Student: The target is a rhodanese domain-containing protein from Lachnoclostridium sp. An14.

Target sequence: MITGDLLDRWLDQGVPLLLADLRSREEYESGHLRGAVNVPFEELFGAAGEWRDGAELSDGLRELSGALRSLPPGAPLVFYCGRGAKSMRACGRLCRLGWPVADLAGGLLYYRGKYL

Starting minibinder sequence: QESFEEIKKRMESPDFKKKWEKDKDEILEEIGEEEGFTEEDLRYMYFRYWEMGYDDVDAFIDFVLDR

A model of the two together, with the target as the first chain:
């Protein structure tokens, strides 16, 4: 879990990372963190979050895995959503699988940095 | 980034284990299976919530359900 201040420092310093917005496409198009890709939560885990470990990777997970492979080893995958609940859930699921994940605490509701 | 093994060690804290055992039945009942949450999802999320300094189970349920 990271703060908006830490995220801003990473982005200011050009730290290689993948920033993923788990909100709907409509929410993303209304405004999103600069540099974020949109991968709605349901594209990762299903409409009710029903995806399980051991299943074939979803299209969303496959996209993120591919994007991470094009970055330096250890680059974090940073999730955010509106309030932080979906991103926290996503981090819980993927960290158990060894993914280099972090989540923005409080989501966009509490983000006060310069990349929105 | 913290590894899952490091997180798992912190989740074994006696204080958190007591908190989870105290509150888990309410969490599981209120959120239920119909949202696709597993007990493992909710335990991890509650740990993160508790680790941030929050301890109100009803507020946690509202946070999870995005209410």

Tutor: All structures and outcomes here are computed predictions, not laboratory measurements.

Student: What do the binder mutations F4→E, F37→Y and E40→R do?

Tutor: Together they are predicted to bind far worse. Binder F4 packs against target C95 and R96, while glutamate keeps only R96. Y37 still lies against target R89. E40→R replaces a salt bridge to target R96 with two neighboring positive charges, a plausible source of repulsion. The starting sequence remains the working design.

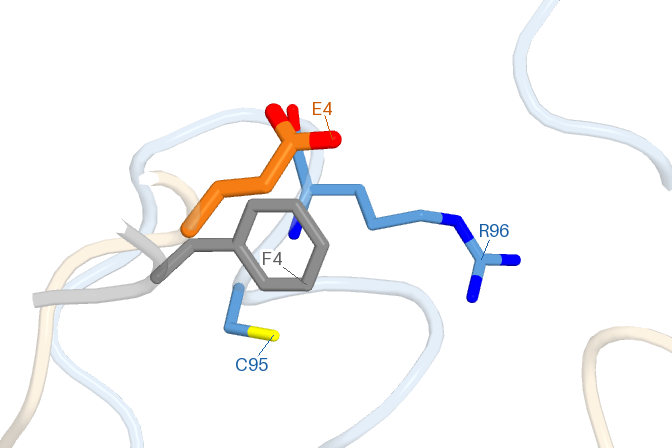
F4→E beside target C95 and R96, with the old side chain gray, the new one orange and target residues blue. In every panel, a dashed line is a polar contact in that particular model; the text goes by what most predictions agree on, which may be fewer bonds.

Student: What about Q1→M with F4→W?

Tutor: This pair is predicted to bind better and becomes the working design. At the binder's N-terminus, methionine gives up glutamine's hydrogen bond to the target G74 backbone, but keeps P76 and P100 and reaches V101 and A102. A flexible, nonpolar chain seems suited to that hydrophobic patch. W4, in helix 1, meets target C95 and R96 with a larger ring. Either mutation could be responsible.

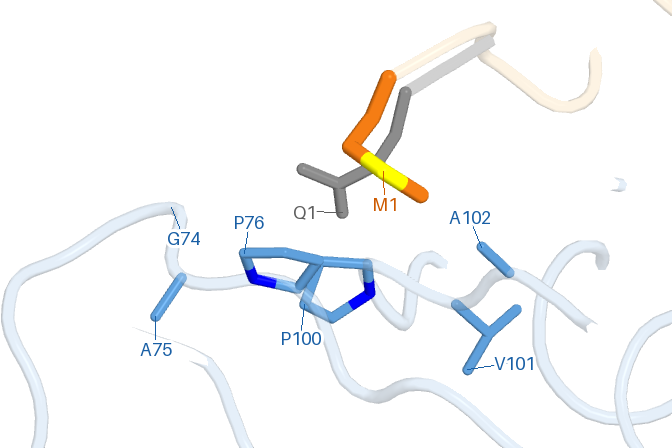
Q1→M with target G74, P76, P100, V101 and A102.

Student: And M1→Y, E40→Q and F63→A?

Tutor: Predicted binding is much weaker. Tyrosine misses target A102, and Q40 touches target R96 without the charge for a salt bridge. In binder helix 4, F63 covers target G84, A85 and M88, whereas alanine only grazes A85. Each mutation removes something, so the blame cannot be divided.

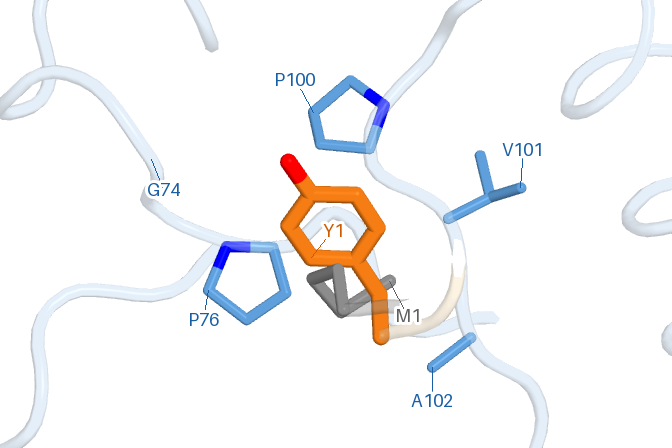
M1→Y with target P76, P100, V101 and A102.

Student: How do E35→R, F63→K and D66→S fare?

Tutor: They are predicted to be strongly deleterious. Binder positions 35 and 66 make only glancing contact before and after. Lysine does not reproduce F63's packing on target G84, A85 and M88, and binder M45 loses A85 too. A charged chain is probably a poor substitute for a ring on this nonpolar surface.

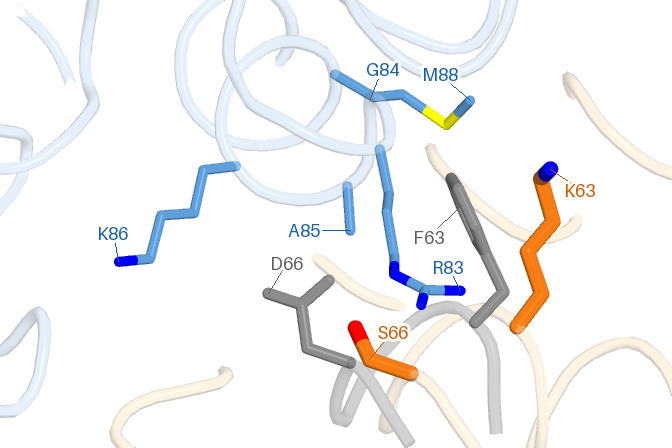
F63→K and D66→S near target R83, G84, A85, K86 and M88.

Student: What happens with R48→M, F63→P and R67→K?

Tutor: The variant is predicted to bind far more weakly. In binder helix 3, R48 packs on the target's M1 and M88, which M48 hardly reaches. Proline gives up F63's packing and may distort helix 4, while K67 loses a faint contact with target R83. Binder Y44 gains target C91, but binder G36 loses its backbone hydrogen bond to target A48.

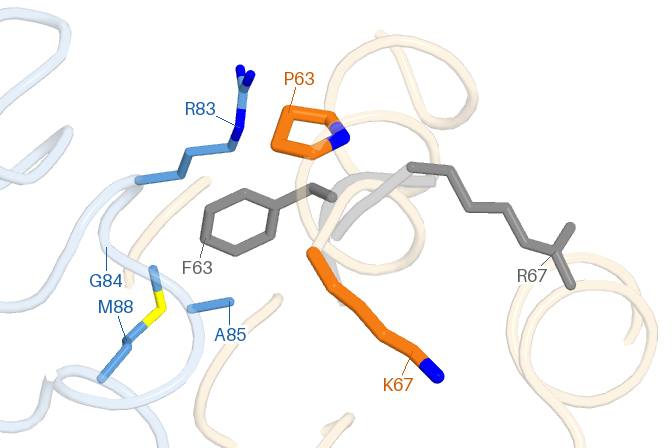
F63→P and R67→K near target R83, G84, A85 and M88.

Student: Suppose we take M1→Q, W4→F and Y49→F.

Tutor: That is predicted to bind worse. It restores the starting residues at binder positions 1 and 4. Glutamine hydrogen-bonds to the backbone of target G74 and V101 but no longer packs on V101 and A102, while F4 keeps target C95 and R96. Position 49 has no stable target contact either way, so this supports M1 and W4 as a pair.

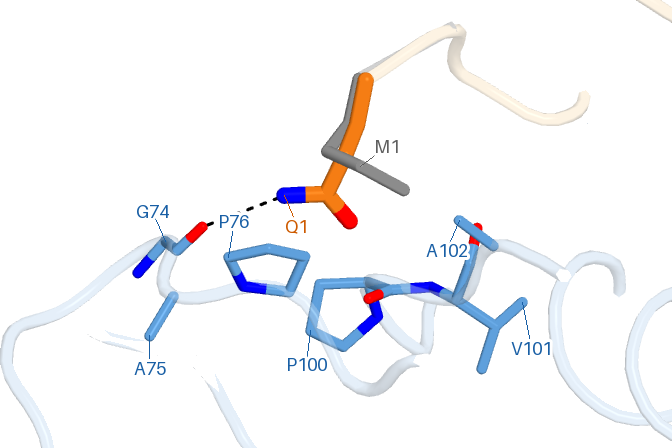
M1→Q with target G74, P76, P100, V101 and A102.

Student: What of W4→Y, D41→W and V64→K?

Tutor: These are predicted to bind far worse, and the binder cannot be placed reliably, so its new contacts are unknown. In the working design, D41 in helix 3 forms salt bridges with target R89, R93 and R96. Tryptophan cannot pair with those charges, which is a likely cost. The mutations also shrink the ring beside target C95 and put a charge near target A85.

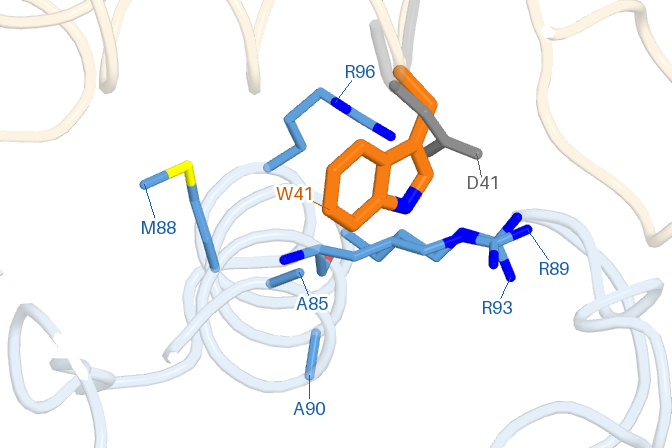
D41→W laid onto the earlier design's pose, near target R89, R93 and R96.

Student: And F37→V, F63→V and D66→L?

Tutor: Predicted binding falls sharply, with no dependable pose. The binder loses the ring against target R89, the ring over target G84, A85 and M88, and a negative charge near target R83 and K86. Valine is hydrophobic, but may be too short to replace either phenylalanine.

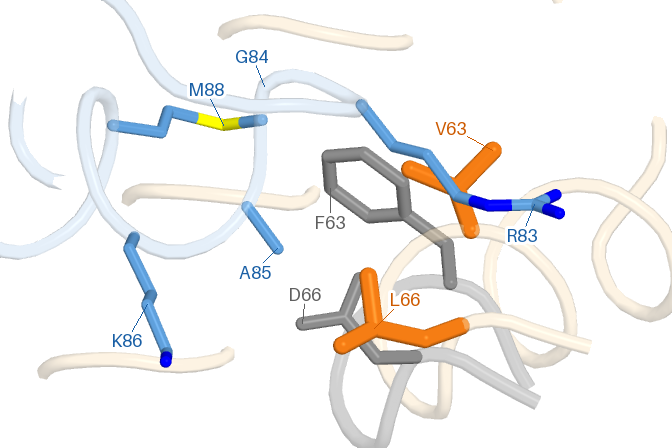
F63→V and D66→L near target R83, G84, A85, K86 and M88.

Student: What do M1→E, Y44→L and D66→E give?

Tutor: A much weaker predicted binder. E66 gains a salt bridge with target K86, but charged E1 scarcely touches the hydrophobic patch that methionine covers. In helix 3, L44 keeps target G92 and loses M88. Binder D41 also loses its bridge to target R89, and binder M45 its packing on A85. These losses apparently outweigh the gain.

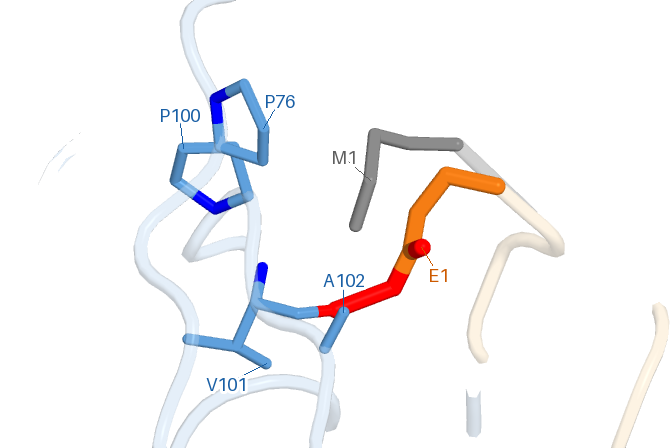
M1→E with target P76, P100, V101 and A102.

Student: How about F37→H, F63→Q and R67→K?

Tutor: The combination is predicted to be strongly deleterious. H37 still packs on target R89, and position 67 stays marginal. Q63 trades the ring's packing for a hydrogen bond to the target R83 backbone, while binder Y44 loses target M88. A polar contact seems poor compensation for uncovering that surface.

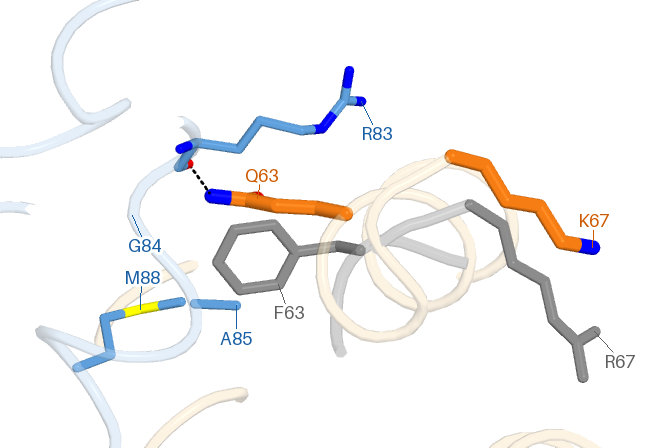
F63→Q and R67→K near target R83, G84, A85 and M88.

Student: What follows from R48→W, V64→W and R67→D?

Tutor: The design is predicted to bind far more weakly, and its placement is uncertain. Binder R48 had packed on the target's M1 and M88, while V64 and R67 only brushed target A85 and R83. The bulky tryptophans might crowd the interface, but there are no reliable contacts to confirm that.

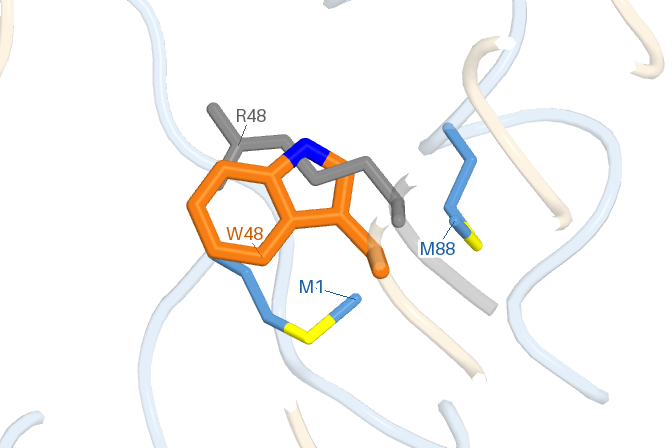
R48→W beside the target's M1 and M88.

Student: And G36→A with M45→I?

Tutor: This pair is predicted to bind worse. The backbone of binder G36, in a loop, hydrogen-bonds to target A48, R52, R89 and R93. Alanine packs on target A48 and E50 but keeps only the bond to R52, perhaps because the loop needs glycine's flexibility. Branched I45 retains target M88 and R89 but misses A85, and binder D41 loses its bridge to R89.

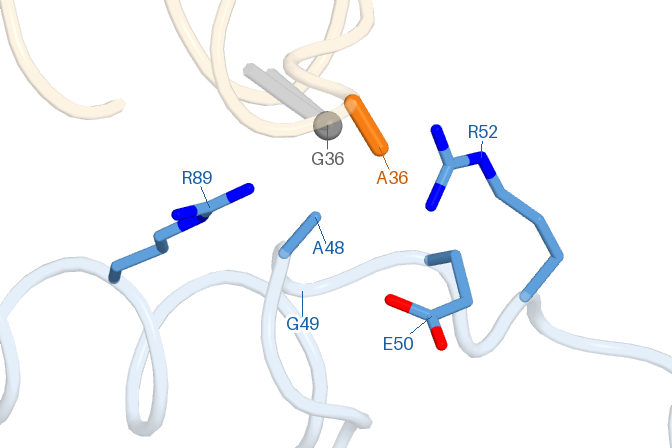
G36→A with target A48, G49, E50, R52 and R89.

Student: What about M1→N and M45→A?

Tutor: Predicted binding is far worse, and no trustworthy pose emerges. Binder M1 had covered target P76, P100, V101 and A102, and binder M45 had covered A85, M88 and R89. Polar asparagine and small alanine probably leave both surfaces poorly packed.

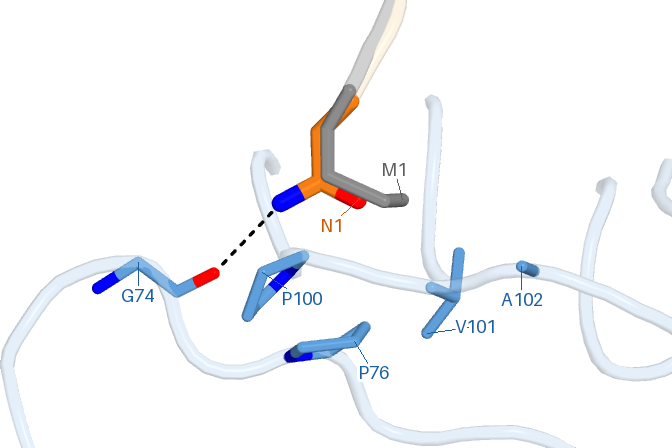
M1→N with target P76, P100, V101 and A102.

Student: How do E35→P, F37→W and V64→A turn out?

Tutor: They are predicted to bind more tightly, and all join M1 and W4 in the working design. W37 offers target R89 a broader ring, which may favor a cation–π interaction. P35 and A64 hardly touch the target, though proline could stiffen the loop. Binder D66 gains a salt bridge with target K86, while binder G36 loses its bond to target A48. No single mutation can be credited.

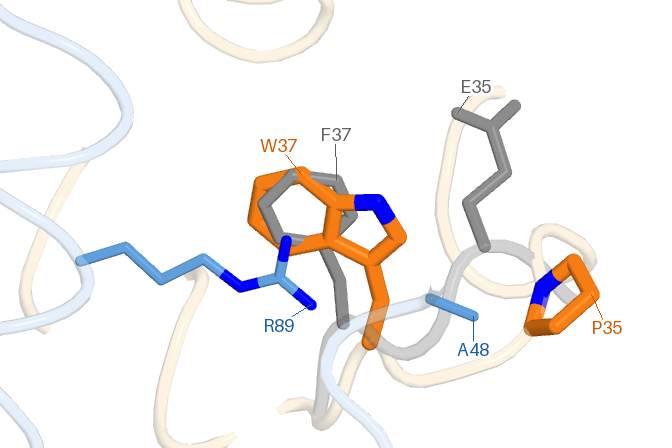
F37→W and E35→P near target A48 and R89.

Student: What is the effect of E5→A, R10→K and R48→N?

Tutor: They are predicted to be neutral, so the working design stays. Binder positions 5 and 10 make no lasting target contact. N48 still packs on the target's M1 and M88, but lacks the salt bridge that R48 now makes with target D103. That bridge appears dispensable here.

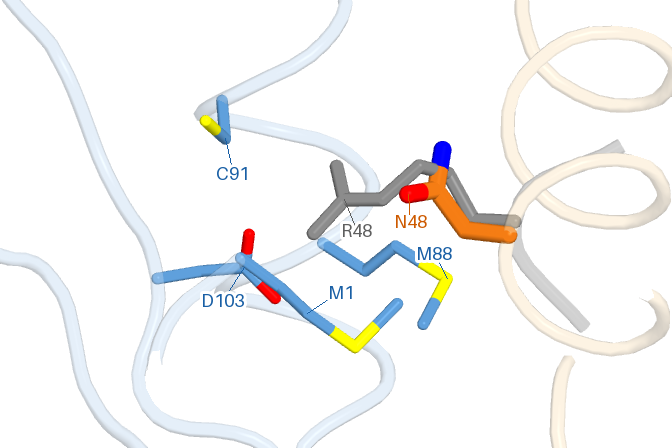
R48→N with the target's M1, M88, C91 and D103.

Student: And W4→F, T38→I and D41→A?

Tutor: This variant is predicted to bind far worse, with no reliable pose. Alanine cannot keep binder D41's salt bridges to target R89 and R93. Binder T38 had packed on target R52, and isoleucine's fit there is unknown. F4 is compatible with a defined pose in the starting design, so suspicion falls more on the other mutations.

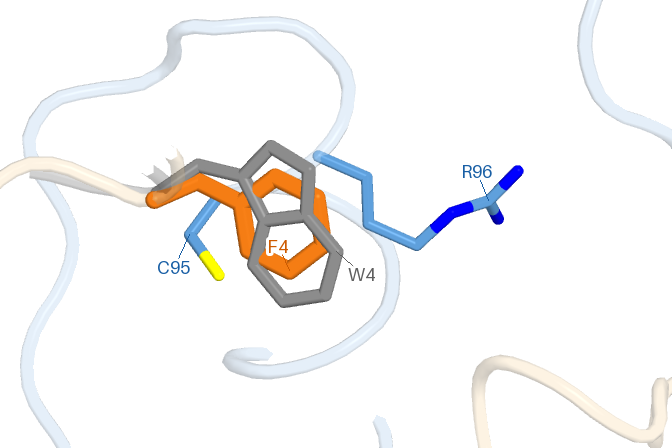
W4→F beside target C95 and R96.

Student: What do E40→F and Y44→Q do?

Tutor: They are predicted to be deleterious. F40 packs on target R96 without the salt bridge. Q44 hydrogen-bonds to R96 and the target G92 backbone, but loses M88. The bridges from binder D41 to target R89 and binder D66 to target K86 also disappear. The new hydrogen bonds do not seem to repay those losses.

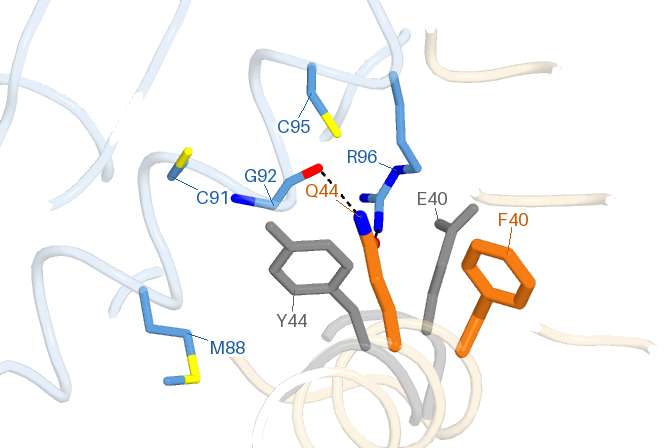
Y44→Q and E40→F near target M88, G92 and R96.

Student: How about M1→I, W37→Y and E40→H?

Tutor: The result is predicted to bind more weakly. Isoleucine misses target A102, and Y37 meets target R89 with a smaller ring. H40 swaps the salt bridge for hydrogen bonds to target R96 and the G92 backbone. Binder G36 regains target A48 but loses R52, and the bridges to target R89 and K86 are lost. Polar contacts again seem an incomplete substitute for charge pairing.

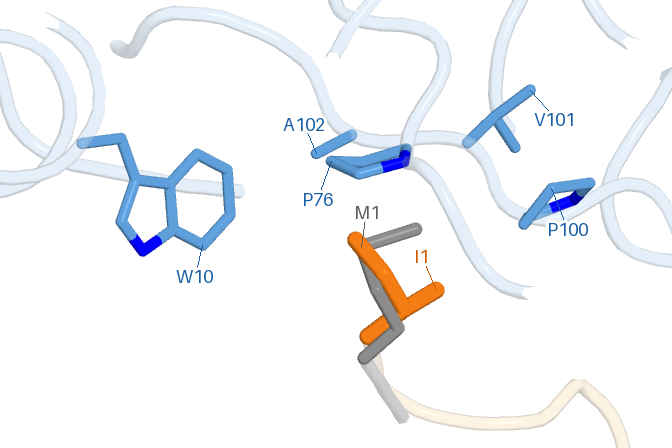
M1→I with target W10, P76, P100, V101 and A102.

Student: Which design comes out best overall?

Tutor: The one carrying Q1→M, F4→W, E35→P, F37→W and V64→A. It is predicted to bind far better than the start, with a confidently modelled interface.

Final sequence: MESWEEIKKRMESPDFKKKWEKDKDEILEEIGEEPGWTEEDLRYMYFRYWEMGYDDVDAFIDFALDR

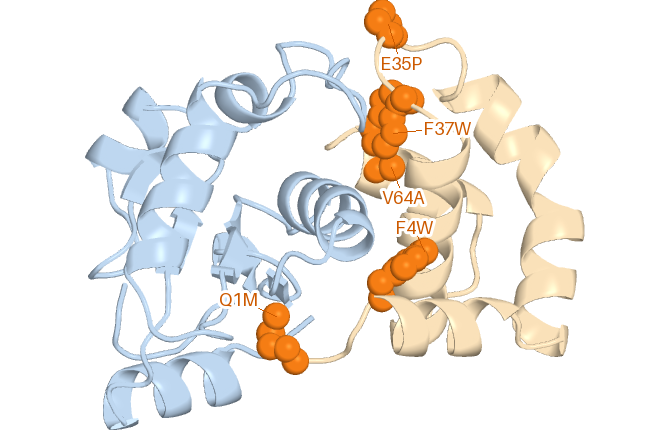
The final complex, with the target pale blue, the binder pale orange and side chains that differ from the start as orange spheres.

Student: So what does this target want from a binder?

Tutor: The predictions favor nonpolar packing combined with acidic partners for its arginines, although every trial combines mutations, so individual preferences are inferences.

For packing, they favor methionine at binder position 1 against target P76, P100, V101 and A102, and tryptophans at 4 and 37 against target C95 and R96, and R89, respectively. Binder Y44, M45 and F63 surround target M88, supplying long or aromatic side chains along the helix from A85 to G92.

For polar contacts, they favor binder E40 and D41 facing target R96, R89 and R93, with glycine at 36 presenting its backbone to the arginines. Binder D66 can pair with target K86, while position 48 seems to need packing more than charge.

The predictions argue against placing a positive charge at binder position 40, removing the acid at 40 or 41, putting polar residues at 1, or trading the packing of Y44, M45 and F63 for smaller side chains or new hydrogen bonds.